Biochemist: The target is the enamine deaminase RidA from Alphaproteobacteria: MTDRKITEIRCAEAPPPGGHYAQAVLHGDTLYISGQLGVTKDTPDADTVPIADQMAFALGNIAAIGRVVGAGVDDIVRCTVYVADIAHWDEANRAYAAFFGAHRPARSIVPCGPLHFGALIEIDAVVAVSA

The starting design is an 85-residue minibinder: MSKVLKKYPEFEDAYLMAKAAILGMADLELSEEELEELIEKYIEYFIEKGLVKTDREFAEYFMKHPKEIRELRDELIEELKERRR

The predicted pose of the binder on its target:
Amino acid sequence: MTDRKITEIRCAEAPPPGGHYAQAVLHGDTLYISGQLGVTKDTPDADTVPIADQMAFALGNIAAIGRVVGAGVDDIVRCTVYVADIAHWDEANRAYAAFFGAHRPARSIVPCGPLHFGALIEIDAVVAVSA
Amino acid sequence: MSKVLKKYPEFEDAYLMAKAAILGMADLELSEEELEELIEKYIEYFIEKGLVKTDREFAEYFMKHPKEIRELRDELIEELKERRR
Repeated sequence: MTDRKITEIRCAEAPPPGGHYAQAVLHGDTLYISGQLGVTKDTPDADTVPIADQMAFALGNIAAIGRVVGAGVDDIVRCTVYVADIAHWDEANRAYAAFFGAHRPARSIVPCGPLHFGALIEIDAVVAVSA
Repeated sequence: MSKVLKKYPEFEDAYLMAKAAILGMADLELSEEELEELIEKYIEYFIEKGLVKTDREFAEYFMKHPKEIRELRDELIEELKERRR
């Protein structure tokens, strides 16, 4: 009998899932964090919120989720950044770099079209967790 | 450890958000001291006015009141530009 341990991780400090998905899943020594939007459903005029603020919010939620399993920002190994329009690429890159400083996760930036709630940014992450 | 986080150890997420917002919005070269001062002013505005008491409340306020957040940041950046002239 093979036991495959998959654990749902829940962080009260980050927005709860809005659909059929976990906020994050721990499997082995790897945490998979679901996409974090750059705004909330209650953010007024979401498409006018600066990219820097949206990036900071999304990555801040990723950091909060990682802390539930004892991971820090330097343990994030990959991010996929979805931008609503390719025109946001430079501003998203600058805000992303500002958050991570010297740490450089593997990364893709993907123009994807409209995001939920008028968000301009959505980010998922993969995090290394110490055994 | 940042002196801001030594003063407000329960606000690690707010610190990271404020740092990212300041650096991402301003095309400025900031010294470490300038950046820490701006982050401190940014966070203290909300704490001293009684608007937030926790990281969670900061994150919620940050996205519920984006115009106030932007106005504060614009003021802080303008003060920096004036000191550099």

How does it sit?

Structural biologist: The structures and outcomes here are all computed, not measured. The binder's second helix lays D13, M17 and A20 along a target helix running through A56, F57, G60 and A64. From its fourth helix, F62 and M63 meet target F57, and M63 also reaches the loop around V39. Binder D13 and R73 form salt bridges with target R67 and D53, respectively.

Biochemist: With that design as the reference, what does F to Y at position 62 do?

Structural biologist: F62 rests against target D53 and F57. With tyrosine, predicted affinity is essentially unchanged, so the reference stays. The hydroxyl hydrogen-bonds to D53 while the ring loses F57, which may be an even trade.

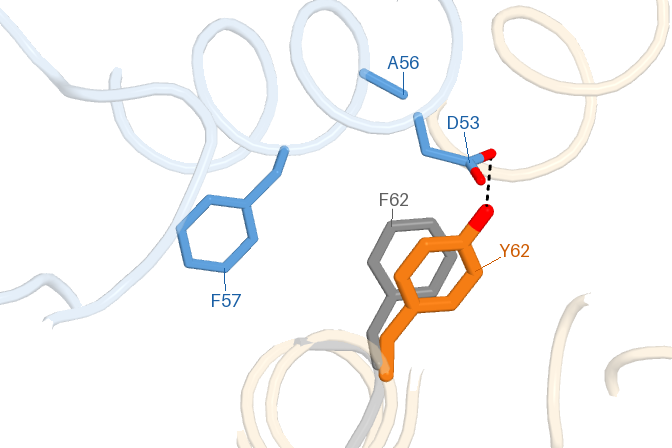
F to Y at position 62 near target D53, A56 and F57, with the old side chain gray, the new one orange and target residues blue. Dashes in these pictures mark polar contacts in a single prediction; the text counts only contacts that most of the models share.

Biochemist: And M to I at position 17?

Structural biologist: M17 lies over target F57 and G60. The mutant is predicted to bind more tightly and becomes the reference. Isoleucine contacts A56 instead; a compact hydrophobic side chain may suit that spot, though the contacts alone don't explain the gain.

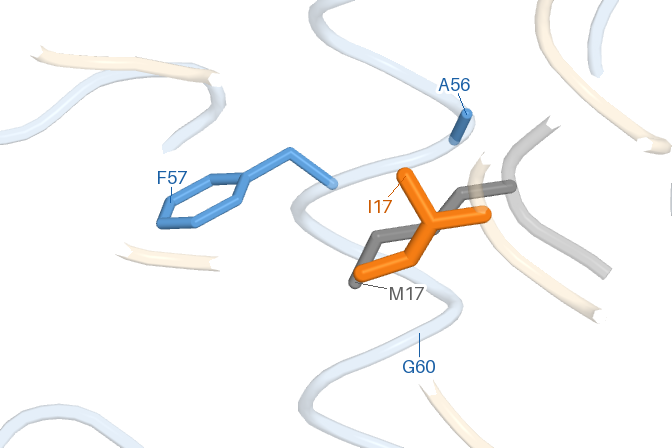
M to I at position 17, beside target A56, F57 and G60.

Biochemist: What about M to T at position 63?

Structural biologist: M63 touches target G38, V39, V49, D53 and F57, and makes a backbone hydrogen bond with T43. Predicted affinity decreases sharply. Threonine keeps that bond and F57 and picks up T40, but loses the rest, probably because it is too short and polar to fill the space.

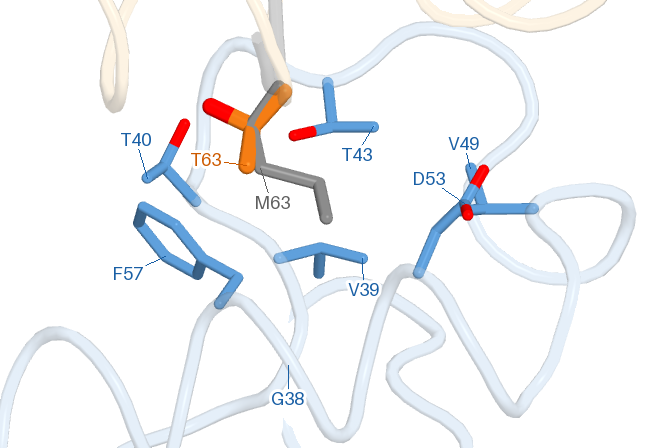
M to T at position 63, among target V39, T40, T43, V49 and F57.

Biochemist: This step pairs A to V at position 20 with F to H at position 62.

Structural biologist: A20 sits against target A56 and F99, and F62 against D53 and F57. The pair comes out behind in the prediction. Valine adds A52, A95 and A98, while histidine has no lasting contact. Crowding at 20 or lost packing at 62 could be responsible.

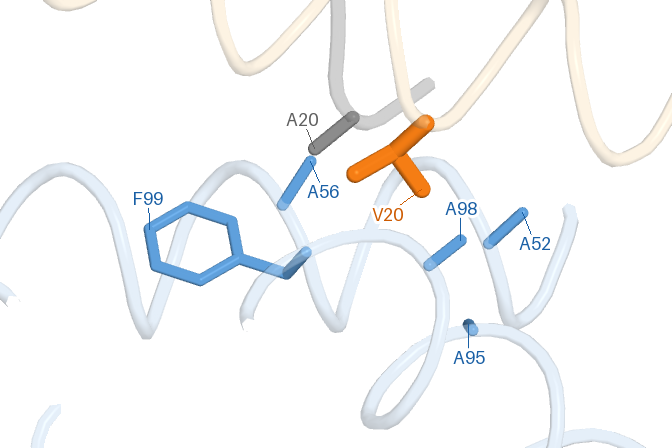
A to V at position 20, with target A52, A56, A95, A98 and F99.

Biochemist: How does A to W at position 21 fare?

Structural biologist: A21 only grazes target A52, D53 and A56. With tryptophan, the design is predicted to bind far more weakly, and it has no reliable placement on the target. The indole probably has no room against that helix.

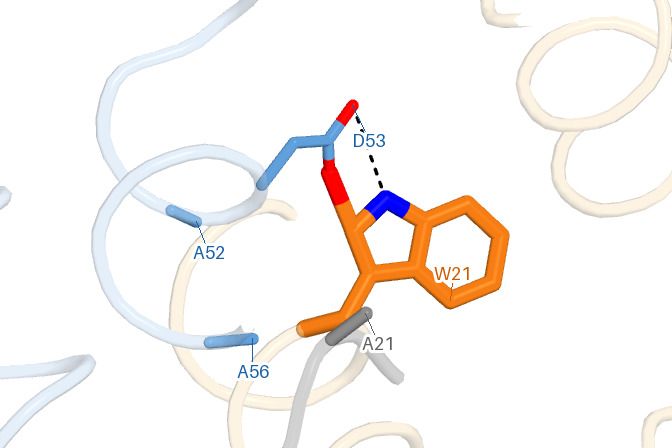
A to W at position 21, facing target A52, D53 and A56.

Biochemist: Take R to E at position 56 together with K to R at position 64.

Structural biologist: Binder R56 lies against target E13, with a backbone hydrogen bond, and K64 brushes D42 and P44. Together the mutations decrease predicted affinity. R64 gains a salt bridge to D42, but E56 loses the hydrogen bond and sets one negative charge beside another. That repulsion is plausible, though this step cannot separate the two.

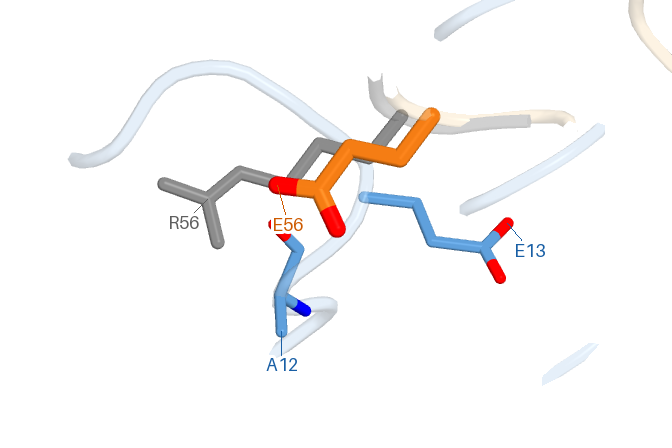
R to E at position 56, near target A12 and E13.

Biochemist: What happens with A to L at position 21 plus P to V at position 66?

Structural biologist: A21 skims the target helix, while P66 starts the binder's fifth helix against target P44 and V49. The design falls far behind in the prediction, with no trustworthy arrangement of the complex. Leucine may crowd the site as tryptophan seemed to, but losing proline could also matter.

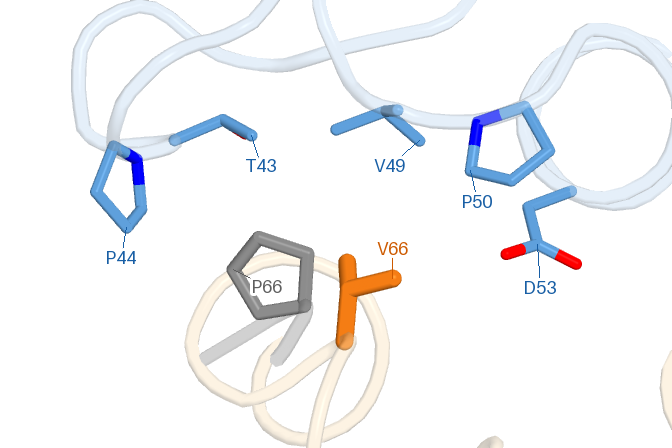
P to V at position 66, near target P44, V49 and P50.

Biochemist: And A to Y at position 21, alone?

Structural biologist: The alanine is in faint contact with target A52, D53 and A56. Predicted affinity decreases steeply, and the binder's position is again uncertain. Those light contacts probably mark a gap too narrow for a ring.

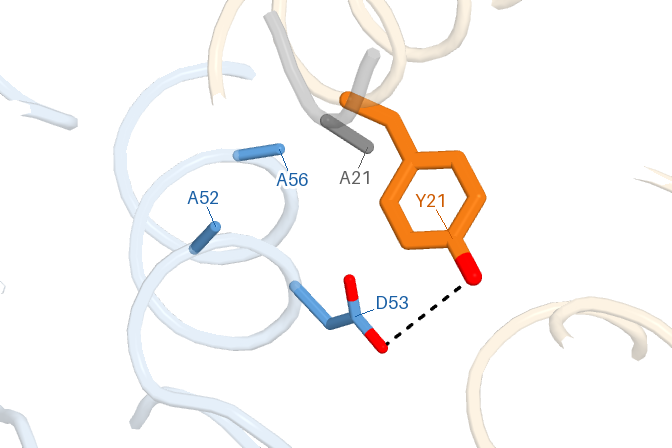
A to Y at position 21, opposite target A52, D53 and A56.

Biochemist: What does L to Y at position 16 give?

Structural biologist: L16 just reaches target A63, R67, V73 and F99. The tyrosine version is predicted to bind more weakly. Its ring settles against R67, so the contacts offer no clear reason for the loss.

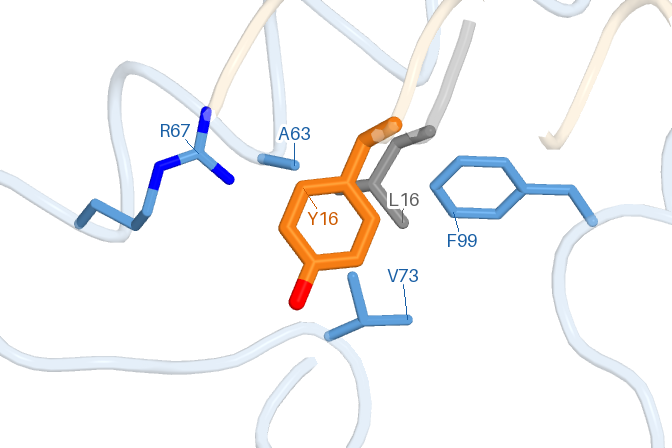
L to Y at position 16, with target A63, R67, V73 and F99.

Biochemist: Now A to R at position 21, with R to P at position 73.

Structural biologist: A21 lies close to target D53, and R73 forms a salt bridge with it. The prediction puts this pair far behind, without a dependable bound structure. Arginine may be too bulky at 21 despite the nearby acid, while proline removes the bridge and could disrupt its own helix.

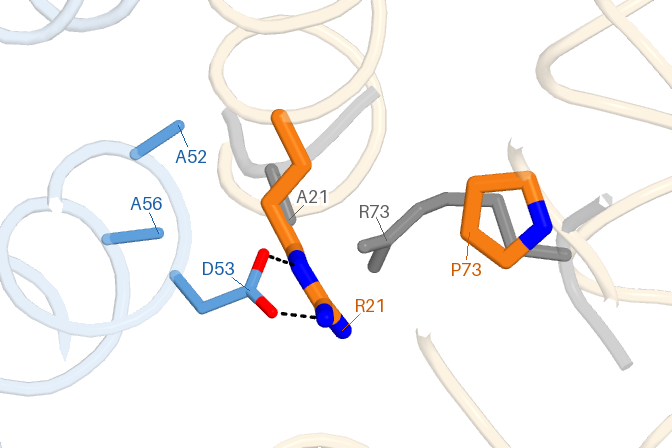
A to R at position 21 and R to P at position 73, with target A52, D53 and A56.

Biochemist: How about K to R at position 64 by itself?

Structural biologist: K64 makes glancing contact with target D42 and P44. Predicted affinity holds about level, and the reference is unchanged. Arginine is just as peripheral, which suggests that glutamate at 56 caused the earlier pair's loss.

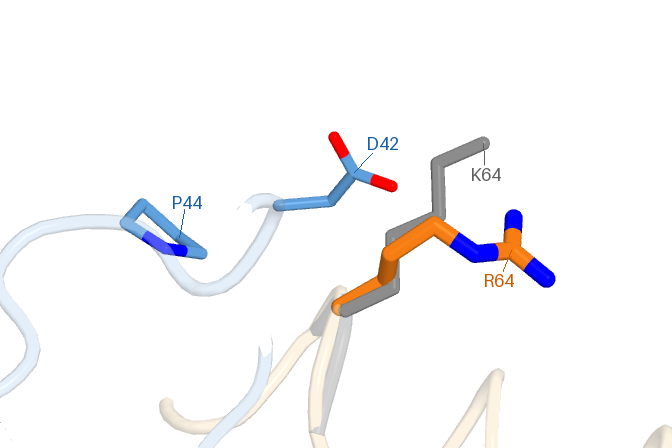
K to R at position 64, near target D42 and P44.

Biochemist: And F to R at position 62?

Structural biologist: The phenylalanine leans on target D53 and F57. Replacing it decreases predicted affinity. Arginine forms a salt bridge with D53, but binder E12 loses target R67 and binder D13 loses A64. Since tyrosine is tolerated, a large aromatic ring may seat the binder better than a flexible charge.

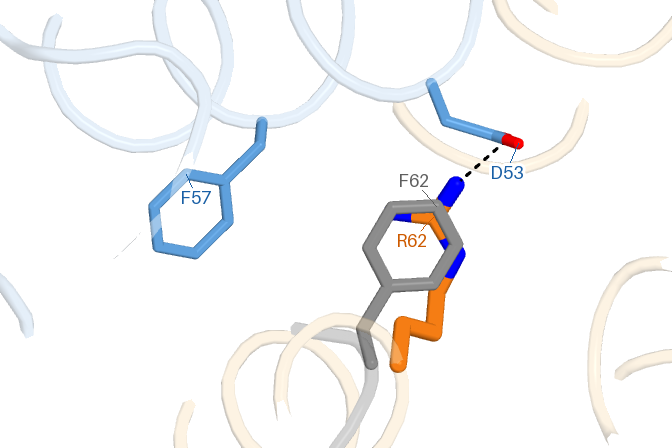
F to R at position 62, beside target D53 and F57.

Biochemist: Consider I to F at position 17 with H to N at position 65.

Structural biologist: I17 contacts target A56, while H65, in a binder loop, has no persistent target partner. This design is predicted to bind much more weakly. F17 adds F57 and N65 stays clear of the target, but binder E12 and D13 lose R67 and A64. The ring may wedge the helices apart, though an effect of the loop mutation remains possible.

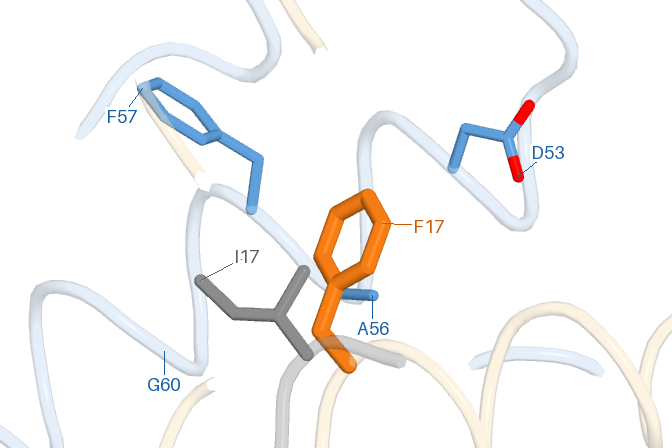
I to F at position 17, with target D53, A56, F57 and G60.

Biochemist: What comes of D to I at position 13?

Structural biologist: Binder D13 touches target A64 and forms a salt bridge with R67, but also sits near the like charge of target E13. Predicted affinity increases, making this the reference, with I17 retained. I13 covers G60, A63, A64 and R67, and binder D55 now pairs with R67. The gain likely comes from covering a nonpolar patch and relieving repulsion.

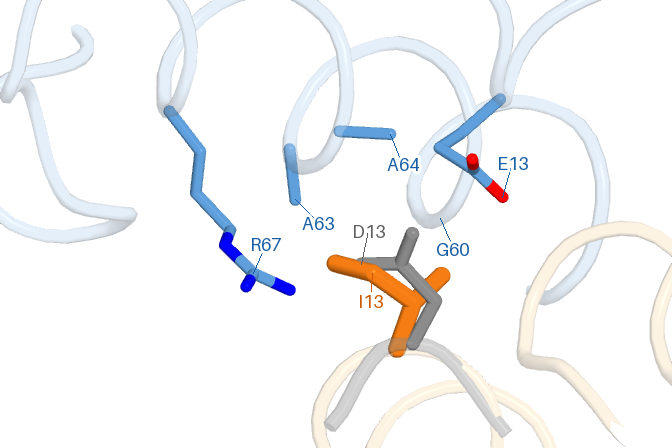
D to I at position 13, among target E13, G60, A63, A64 and R67.

Biochemist: Then I back to M at position 17, along with L to K at position 51?

Structural biologist: I17 now touches target A56 and G60, and L51, in a loop, has no stable target contact. The pair comes out ahead in the prediction and becomes the reference. M17 lies on F57 and G60 again, while K51 remains off the interface. Methionine may fit better with I13 present, or lysine may suit the loop; neither can be credited alone.

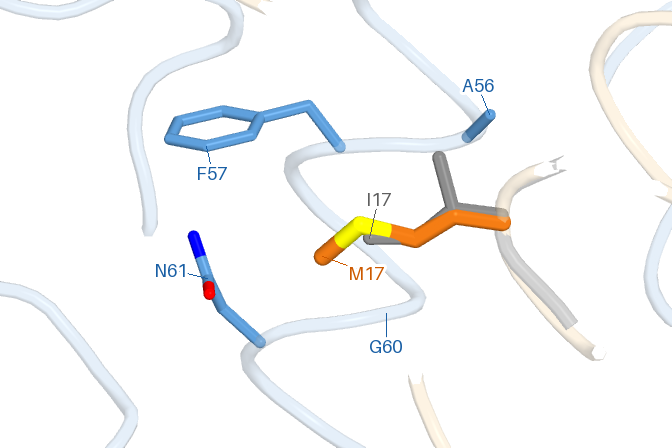
I to M at position 17, near target A56, F57, G60 and N61.

Biochemist: And M to A at position 25?

Structural biologist: M25 rests on target P50 and A52. The prediction shows no real difference, so methionine stays. Alanine only brushes A52, suggesting that this packing contributes little.

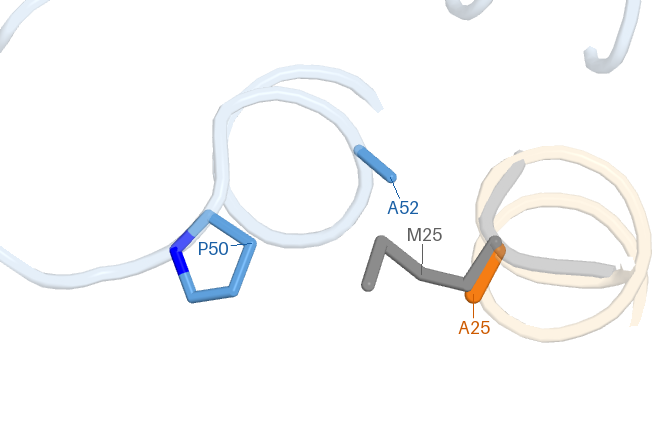
M to A at position 25, beside target P50 and A52.

Biochemist: Which design is best overall?

Structural biologist: The one carrying D to I at position 13 and L to K at position 51, with methionine restored at 17. It is predicted to bind far more tightly than the start, and its interface is modelled with confidence: MSKVLKKYPEFEIAYLMAKAAILGMADLELSEEELEELIEKYIEYFIEKGKVKTDREFAEYFMKHPKEIRELRDELIEELKERRR

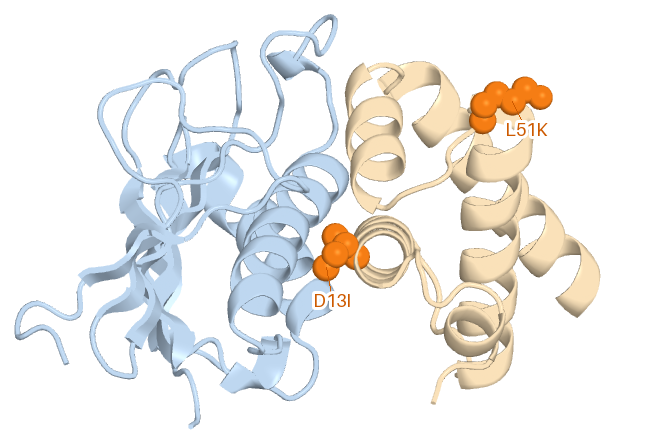
The whole final complex, with the target pale blue, the binder pale orange and side chains that differ from the start as orange spheres.

Biochemist: So what does this target want from a binder?

Structural biologist: The predictions favor hydrophobic coverage of the target helix from A56 to A64. On the binder, that means isoleucine at 13, methionine or isoleucine at 17, phenylalanine or tyrosine at 62, and methionine's long reach at 63. They favor alanine at 21, where the fit seems tight, and arginine at 56, facing target E13. Salt bridges from E12 and D55 to target R67, and from R73 to target D53, flank this core, while positions 25 and 64 tolerate the replacements tried. The predictions argue against bulk at 21, a short polar residue at 63, tyrosine at 16, arginine at 62, and acidic side chains close to target E13.